How does a small helical protein grip a surface where acidic side chains, hydrophobic residues and exposed loop backbone lie side by side? That is the problem posed by this site on a HigA family addiction module antidote protein from Microbacteriaceae. All structures and outcomes here come from computation, not from experiment.

Target sequence: MTSGASASSGQKQEPRMSNSSTITSRGNRRKKAMDTAHVPIHPGEILAEEFLGPLGITKYRLAKTIDVPATRIGEIIRGTRNVSPDTALRLSKALGTSERFWMNLQSHYDLEVQRELLQAELERIKPLVAKIDGRLSE

Starting minibinder, 74 residues: MSLREQARAYARLAARIGERLIEAGYEDLDELVEEFPGAEERFERIREAIDAGEADDERVDELAEEFWEFVESQ

## Positions 6 and 14

What happens when the binder's first helix takes Q6W and A14I?

Result: The pair is predicted to diminish binding sharply. Originally Gln6 grazes the target's Phe101 and Ala14 rests on its Leu55. The candidate has no reliable bound arrangement; added bulk may be the cause, but neither substitution is tested alone.

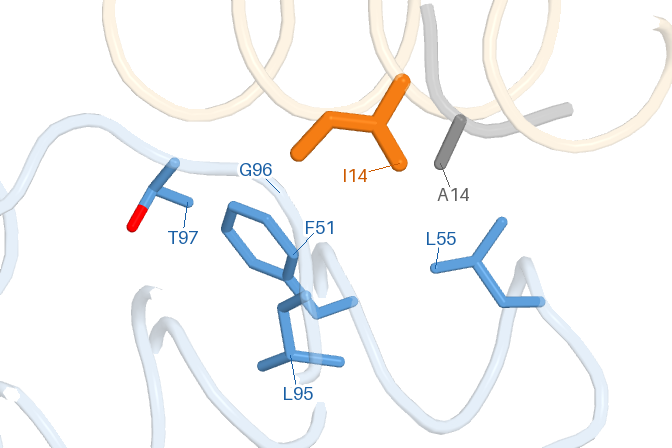
A14I near target Phe51, Leu55 and Leu95, with the old side chain gray, the new one orange and target residues blue. In every panel, a dashed line is a polar contact in that particular model; the discussion ignores those that don't recur across predictions.

## Positions 3 and 7

How do L3Y and A7L fare in the same helix?

Result: The calculation strongly disfavors them. Leu3 normally lies against target Leu105 and His108, and Ala7 against Glu50, Phe51 and Phe101. No dependable complex emerges, possibly because leucine overfills the alanine's space.

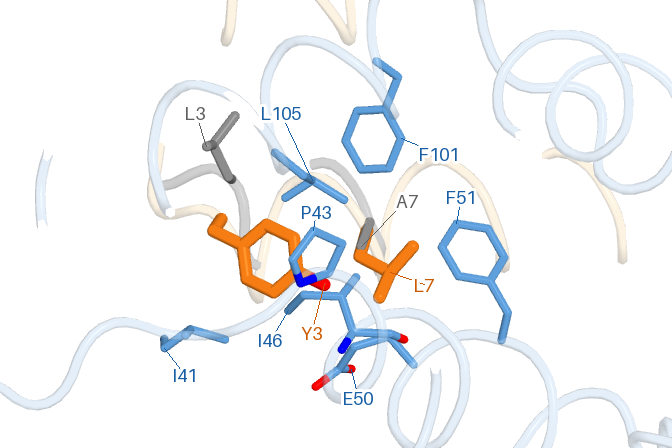
L3Y and A7L superimposed on the earlier pose, near target Ile46, Phe51, Phe101 and Leu105.

## Positions 6 and 47

What comes of pairing Q6R with R47A in the third helix?

Result: This candidate is predicted to bind much more weakly, and its placement is uncertain. Alanine cannot reproduce Arg47's hydrogen bond to the target's Gly96 backbone, which may matter, although the new arginine could also contribute.

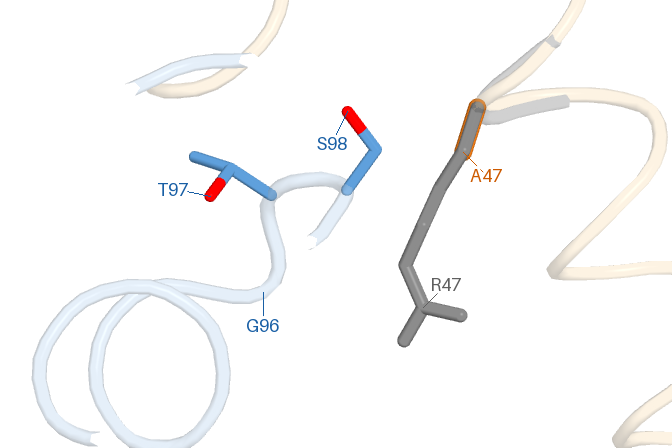
R47A overlaid on the earlier pose beside target Gly96, Thr97 and Ser98.

## Position 51

What does D51Y do in the third helix?

Result: It is predicted to diminish binding greatly. Asp51 hydrogen-bonds to target Ser98 and leans on Arg100, whereas the tyrosine candidate finds no convincing fit. A large neutral ring probably suits this polar spot poorly.

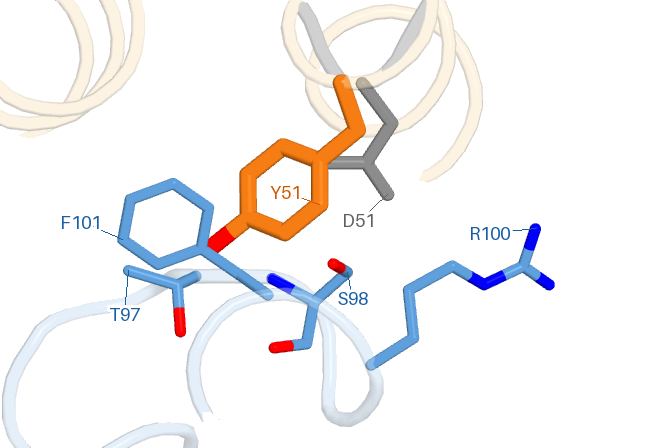
D51Y placed on the earlier pose near target Ser98, Arg100 and Phe101.

## Position 4

Does R4K, in the first helix, make a difference?

Result: The candidate is predicted to bind more weakly. Lysine still touches target Ile46 and Glu50 but loses arginine's salt bridges to Glu45, Glu49 and Glu50. Charge alone seems insufficient: arginine's broad guanidinium group can span neighboring carboxylates better than lysine's amine.

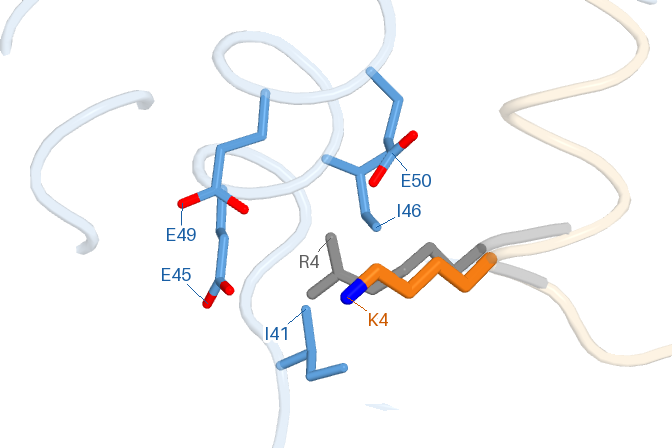
R4K among target Glu45, Ile46, Glu49 and Glu50.

## Positions 3 and 6

How does the first helix respond to L3Q and Q6I?

Result: Predicted binding is essentially unchanged, so the starting design remains the running best. Gln3 keeps leucine's contacts with target Leu105 and His108, while Ile6 settles against Phe101, which Gln6 only skims. Both positions appear tolerant, unless opposing effects cancel.

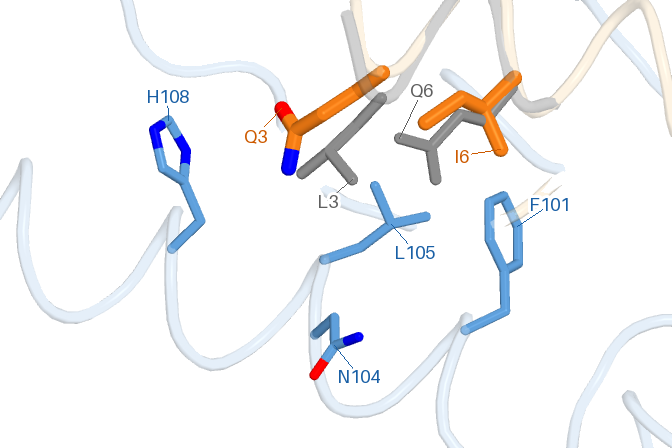
L3Q and Q6I beside target Phe101, Leu105 and His108.

## Positions 4 and 15

What if R4Y and A15W bring aromatic rings to the first helix?

Result: They are heavily disfavored by the calculation. Tyr4 meets target Ile41 and Ile46 but forms no salt bridges, and Trp15 covers Leu55, which Ala15 hardly reaches. The binder shifts: Ala11 gains target Glu50, Ala7 leaves Glu50 and Phe51, and Arg47 loses its bond to Gly96. The new hydrophobic contacts apparently cannot repay these losses.

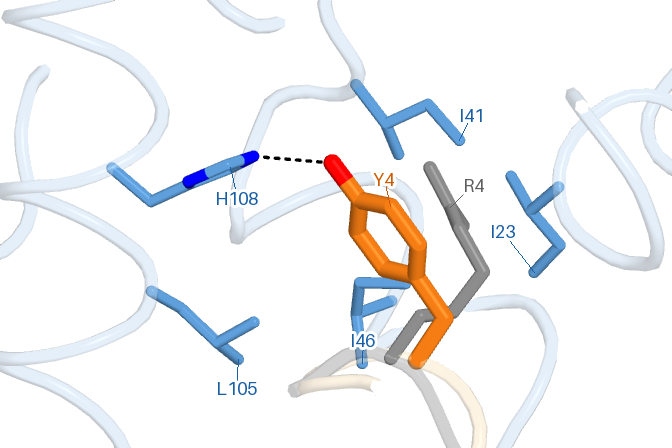
R4Y near target Ile41 and Ile46, with the old binder superimposed on the new pose.

## Position 7

What is the effect of A7W in the first helix?

Result: Much weaker binding is predicted, with no trustworthy docked structure. Ala7's methyl group nestles among target Glu50, Phe51 and Phe101, where an indole probably cannot fit. Crowding would also account for the earlier candidate containing A7L.

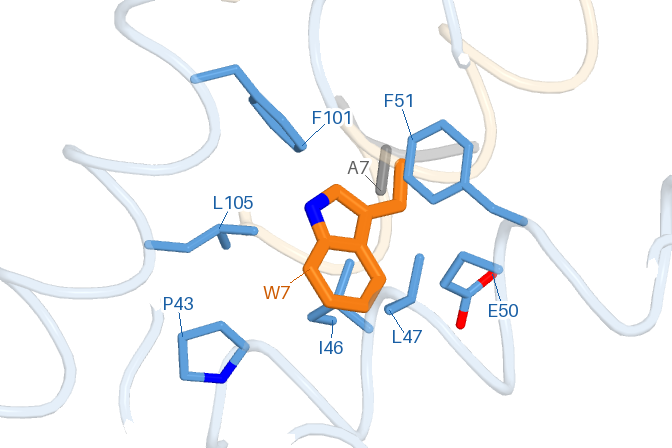
A7W overlaid on the earlier pose among target Ile46, Glu50, Phe51 and Phe101.

## Position 15

What is the effect of A15K, farther along that helix?

Result: It is predicted to boost binding and joins the running best. Lys15 lies against target Leu55, which alanine only brushes. Lysine's methylene chain plausibly supplies hydrophobic contact while its charged tip stays in water.

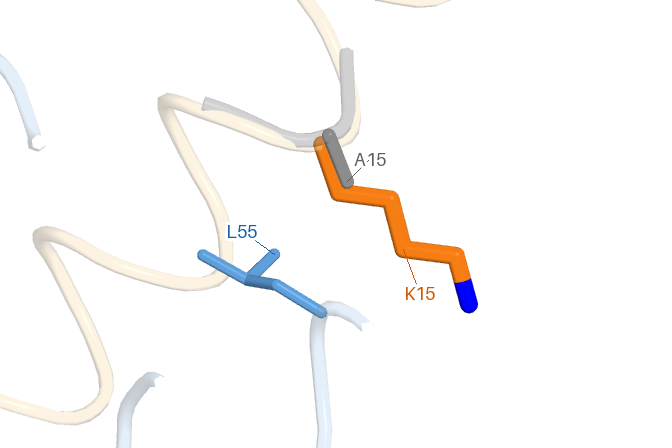
A15K beside target Leu55.

## Positions 42 and 47

How do R42A and R47Q fare in the third helix?

Result: The calculation favors the pair, and both are carried forward with Lys15. Position 42 has no lasting target contact before or after. Arg47 hydrogen-bonds to the target's Gly96 backbone and touches Thr97 and Ser98; Gln47 bonds to the backbone of both Gly96 and Thr97, still touching Ser98. An amide, able to donate and accept, may match this loop better, though neither substitution is isolated.

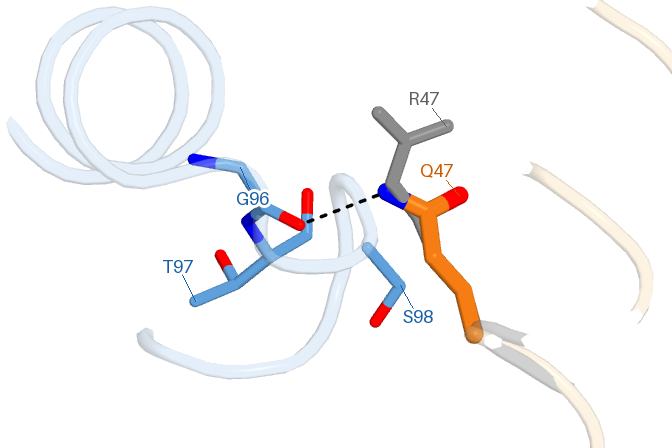
R47Q alongside target Gly96, Thr97 and Ser98.

## Position 43

Does F43Y, adding a hydroxyl in the third helix, change anything?

Result: Predicted binding stays about level, and the running best keeps Phe43. Phenylalanine rests on target Gly96, while tyrosine hydrogen-bonds to that residue's backbone. The bond may just offset the cost of taking the hydroxyl out of water.

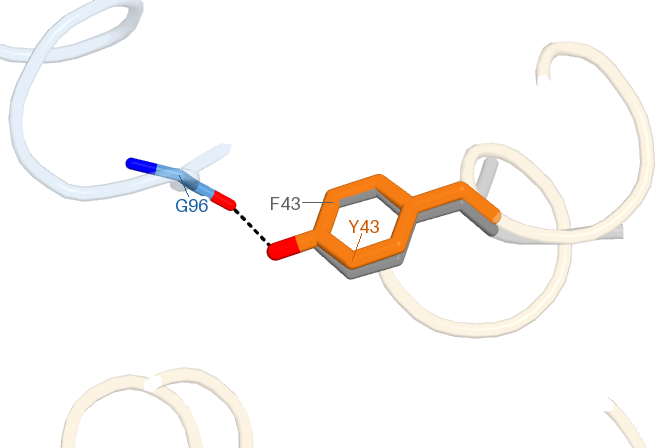
F43Y next to target Gly96.

## Positions 11 and 43

What follows from A11R in the first helix and F43Q in the third?

Result: Together they are predicted to diminish binding. Arg11 gives up alanine's contact with target Phe51, instead touching Pro54 and Leu55 and engaging Glu50 through a salt bridge and a backbone hydrogen bond. Gln43 scarcely reaches target Gly96. Lost packing may outweigh the polar gains.

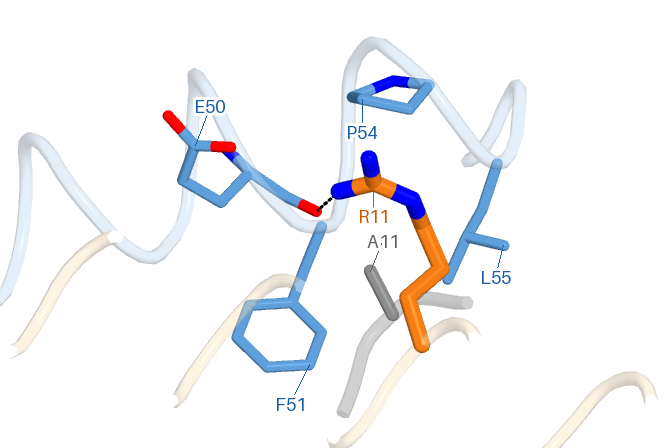
A11R near target Glu50, Phe51, Pro54 and Leu55.

## Position 10

How does Y10W, exchanging aromatics in the first helix, compare?

Result: This candidate is predicted to bind far more weakly. Like tyrosine, tryptophan contacts target Phe51, Gly96, Thr97 and Phe101, but it merely touches Ser98, losing the hydrogen bonds to its side chain and backbone. The binder moves, with Gln47 leaving target Ser98 and Asp51 meeting Arg100. Tyrosine's hydroxyl therefore looks like an anchor.

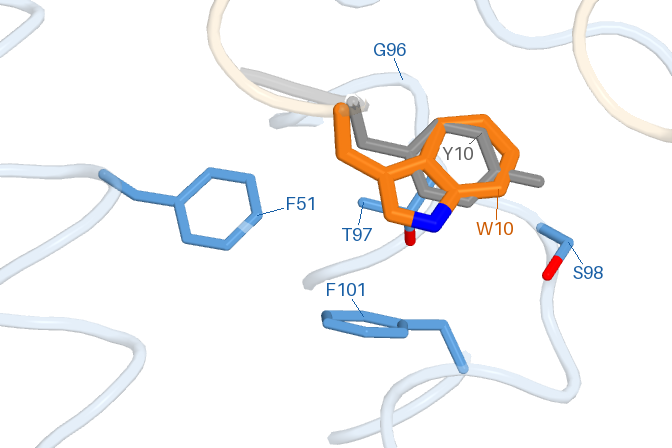
Y10W near target Phe51, Ser98 and Phe101, with the old binder overlaid on the new pose.

## Positions 10 and 50

What about Y10Q together with I50L in the third helix?

Result: The calculation strongly disfavors this combination and leaves its binding mode unresolved. Ile50 has no persistent target contact to lose, so removing Tyr10's ring and hydroxyl is the likelier cause.

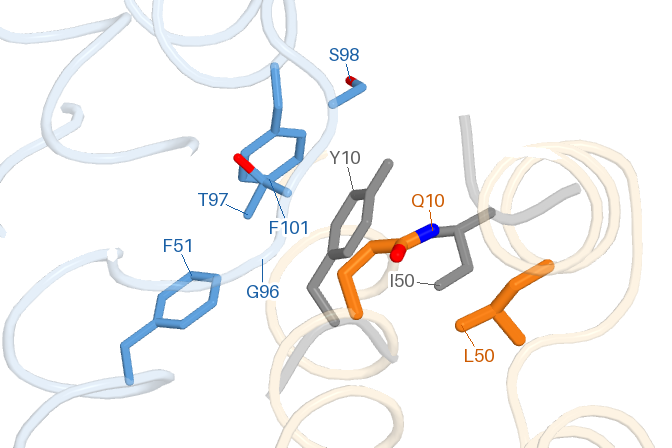
Y10Q and I50L placed on the earlier pose near target Phe51, Ser98 and Phe101.

## Positions 30 and 51

What happens when D30S and D51N neutralize acids in the second and third helices?

Result: They are predicted to diminish binding substantially. Ser30 loses the salt bridge to target Lys93 and only grazes Thr2, while Asn51 still hydrogen-bonds to Ser98. As the binder repositions, Leu3 gains target Asn104 and Gln47 slips off Ser98. The missing salt bridge is a plausible cause, but charge near target Arg100 may also count.

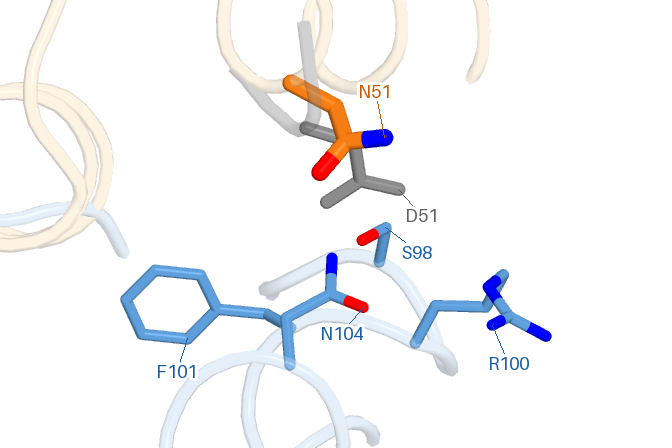
D51N beside target Ser98, Arg100 and Phe101.

## Positions 3 and 11

How do the larger side chains of L3W and A11L fare in the first helix?

Result: The candidate is predicted to bind more weakly. Both positions keep their partners, with Trp3 adding target Phe101 and Asn104, and Leu11 adding Pro54 and Leu55. However, the binder shifts, parting Arg4 from target Ile46 and Ala7 from Phe101. Extra bulk may prevent the helix from seating closely.

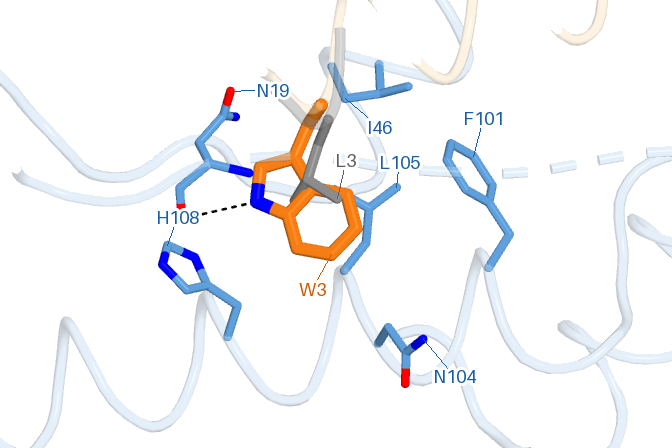
L3W near target Phe101, Asn104, Leu105 and His108, with the old binder superimposed on the new pose.

## What the target wants

The overall best carries A15K, R42A and R47Q and is predicted to bind more tightly than the start, through a confidently modelled interface. Its Lys15 shows no steady contact with target Leu55 in the final model, so that explanation remains tentative.

Final sequence: MSLREQARAYARLAKRIGERLIEAGYEDLDELVEEFPGAEEAFERIQEAIDAGEADDERVDELAEEFWEFVESQ

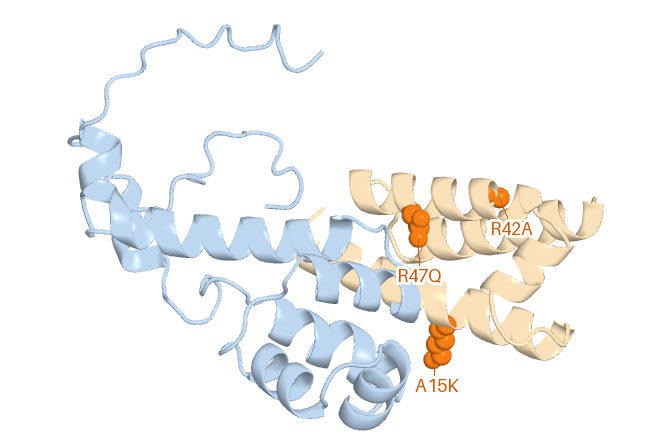
The final complex, with the target pale blue, the binder pale orange and the substituted side chains as orange spheres.

The predictions favor a binder with arginine at position 4 facing the target's glutamates, supported by Arg8, and tyrosine at 10 joining hydrophobic packing to hydrogen bonds with target Ser98. Against target Phe51, they favor alanine at 7 and probably at 11. Along the target loop, they prefer glutamine at 47 (tested only with R42A), an aromatic ring at 43 and aspartate at 51, while binder Asp30 pairs with target Lys93. Lysine is favored at 15, and positions 3 and 6 accept moderate changes together.

The calculations argue against adding bulk at 7 or 51, replacing Arg4 or Tyr10, and neutralizing Asp30 and Asp51 together. They also disfavor gaining contacts at the price of displacing the first helix.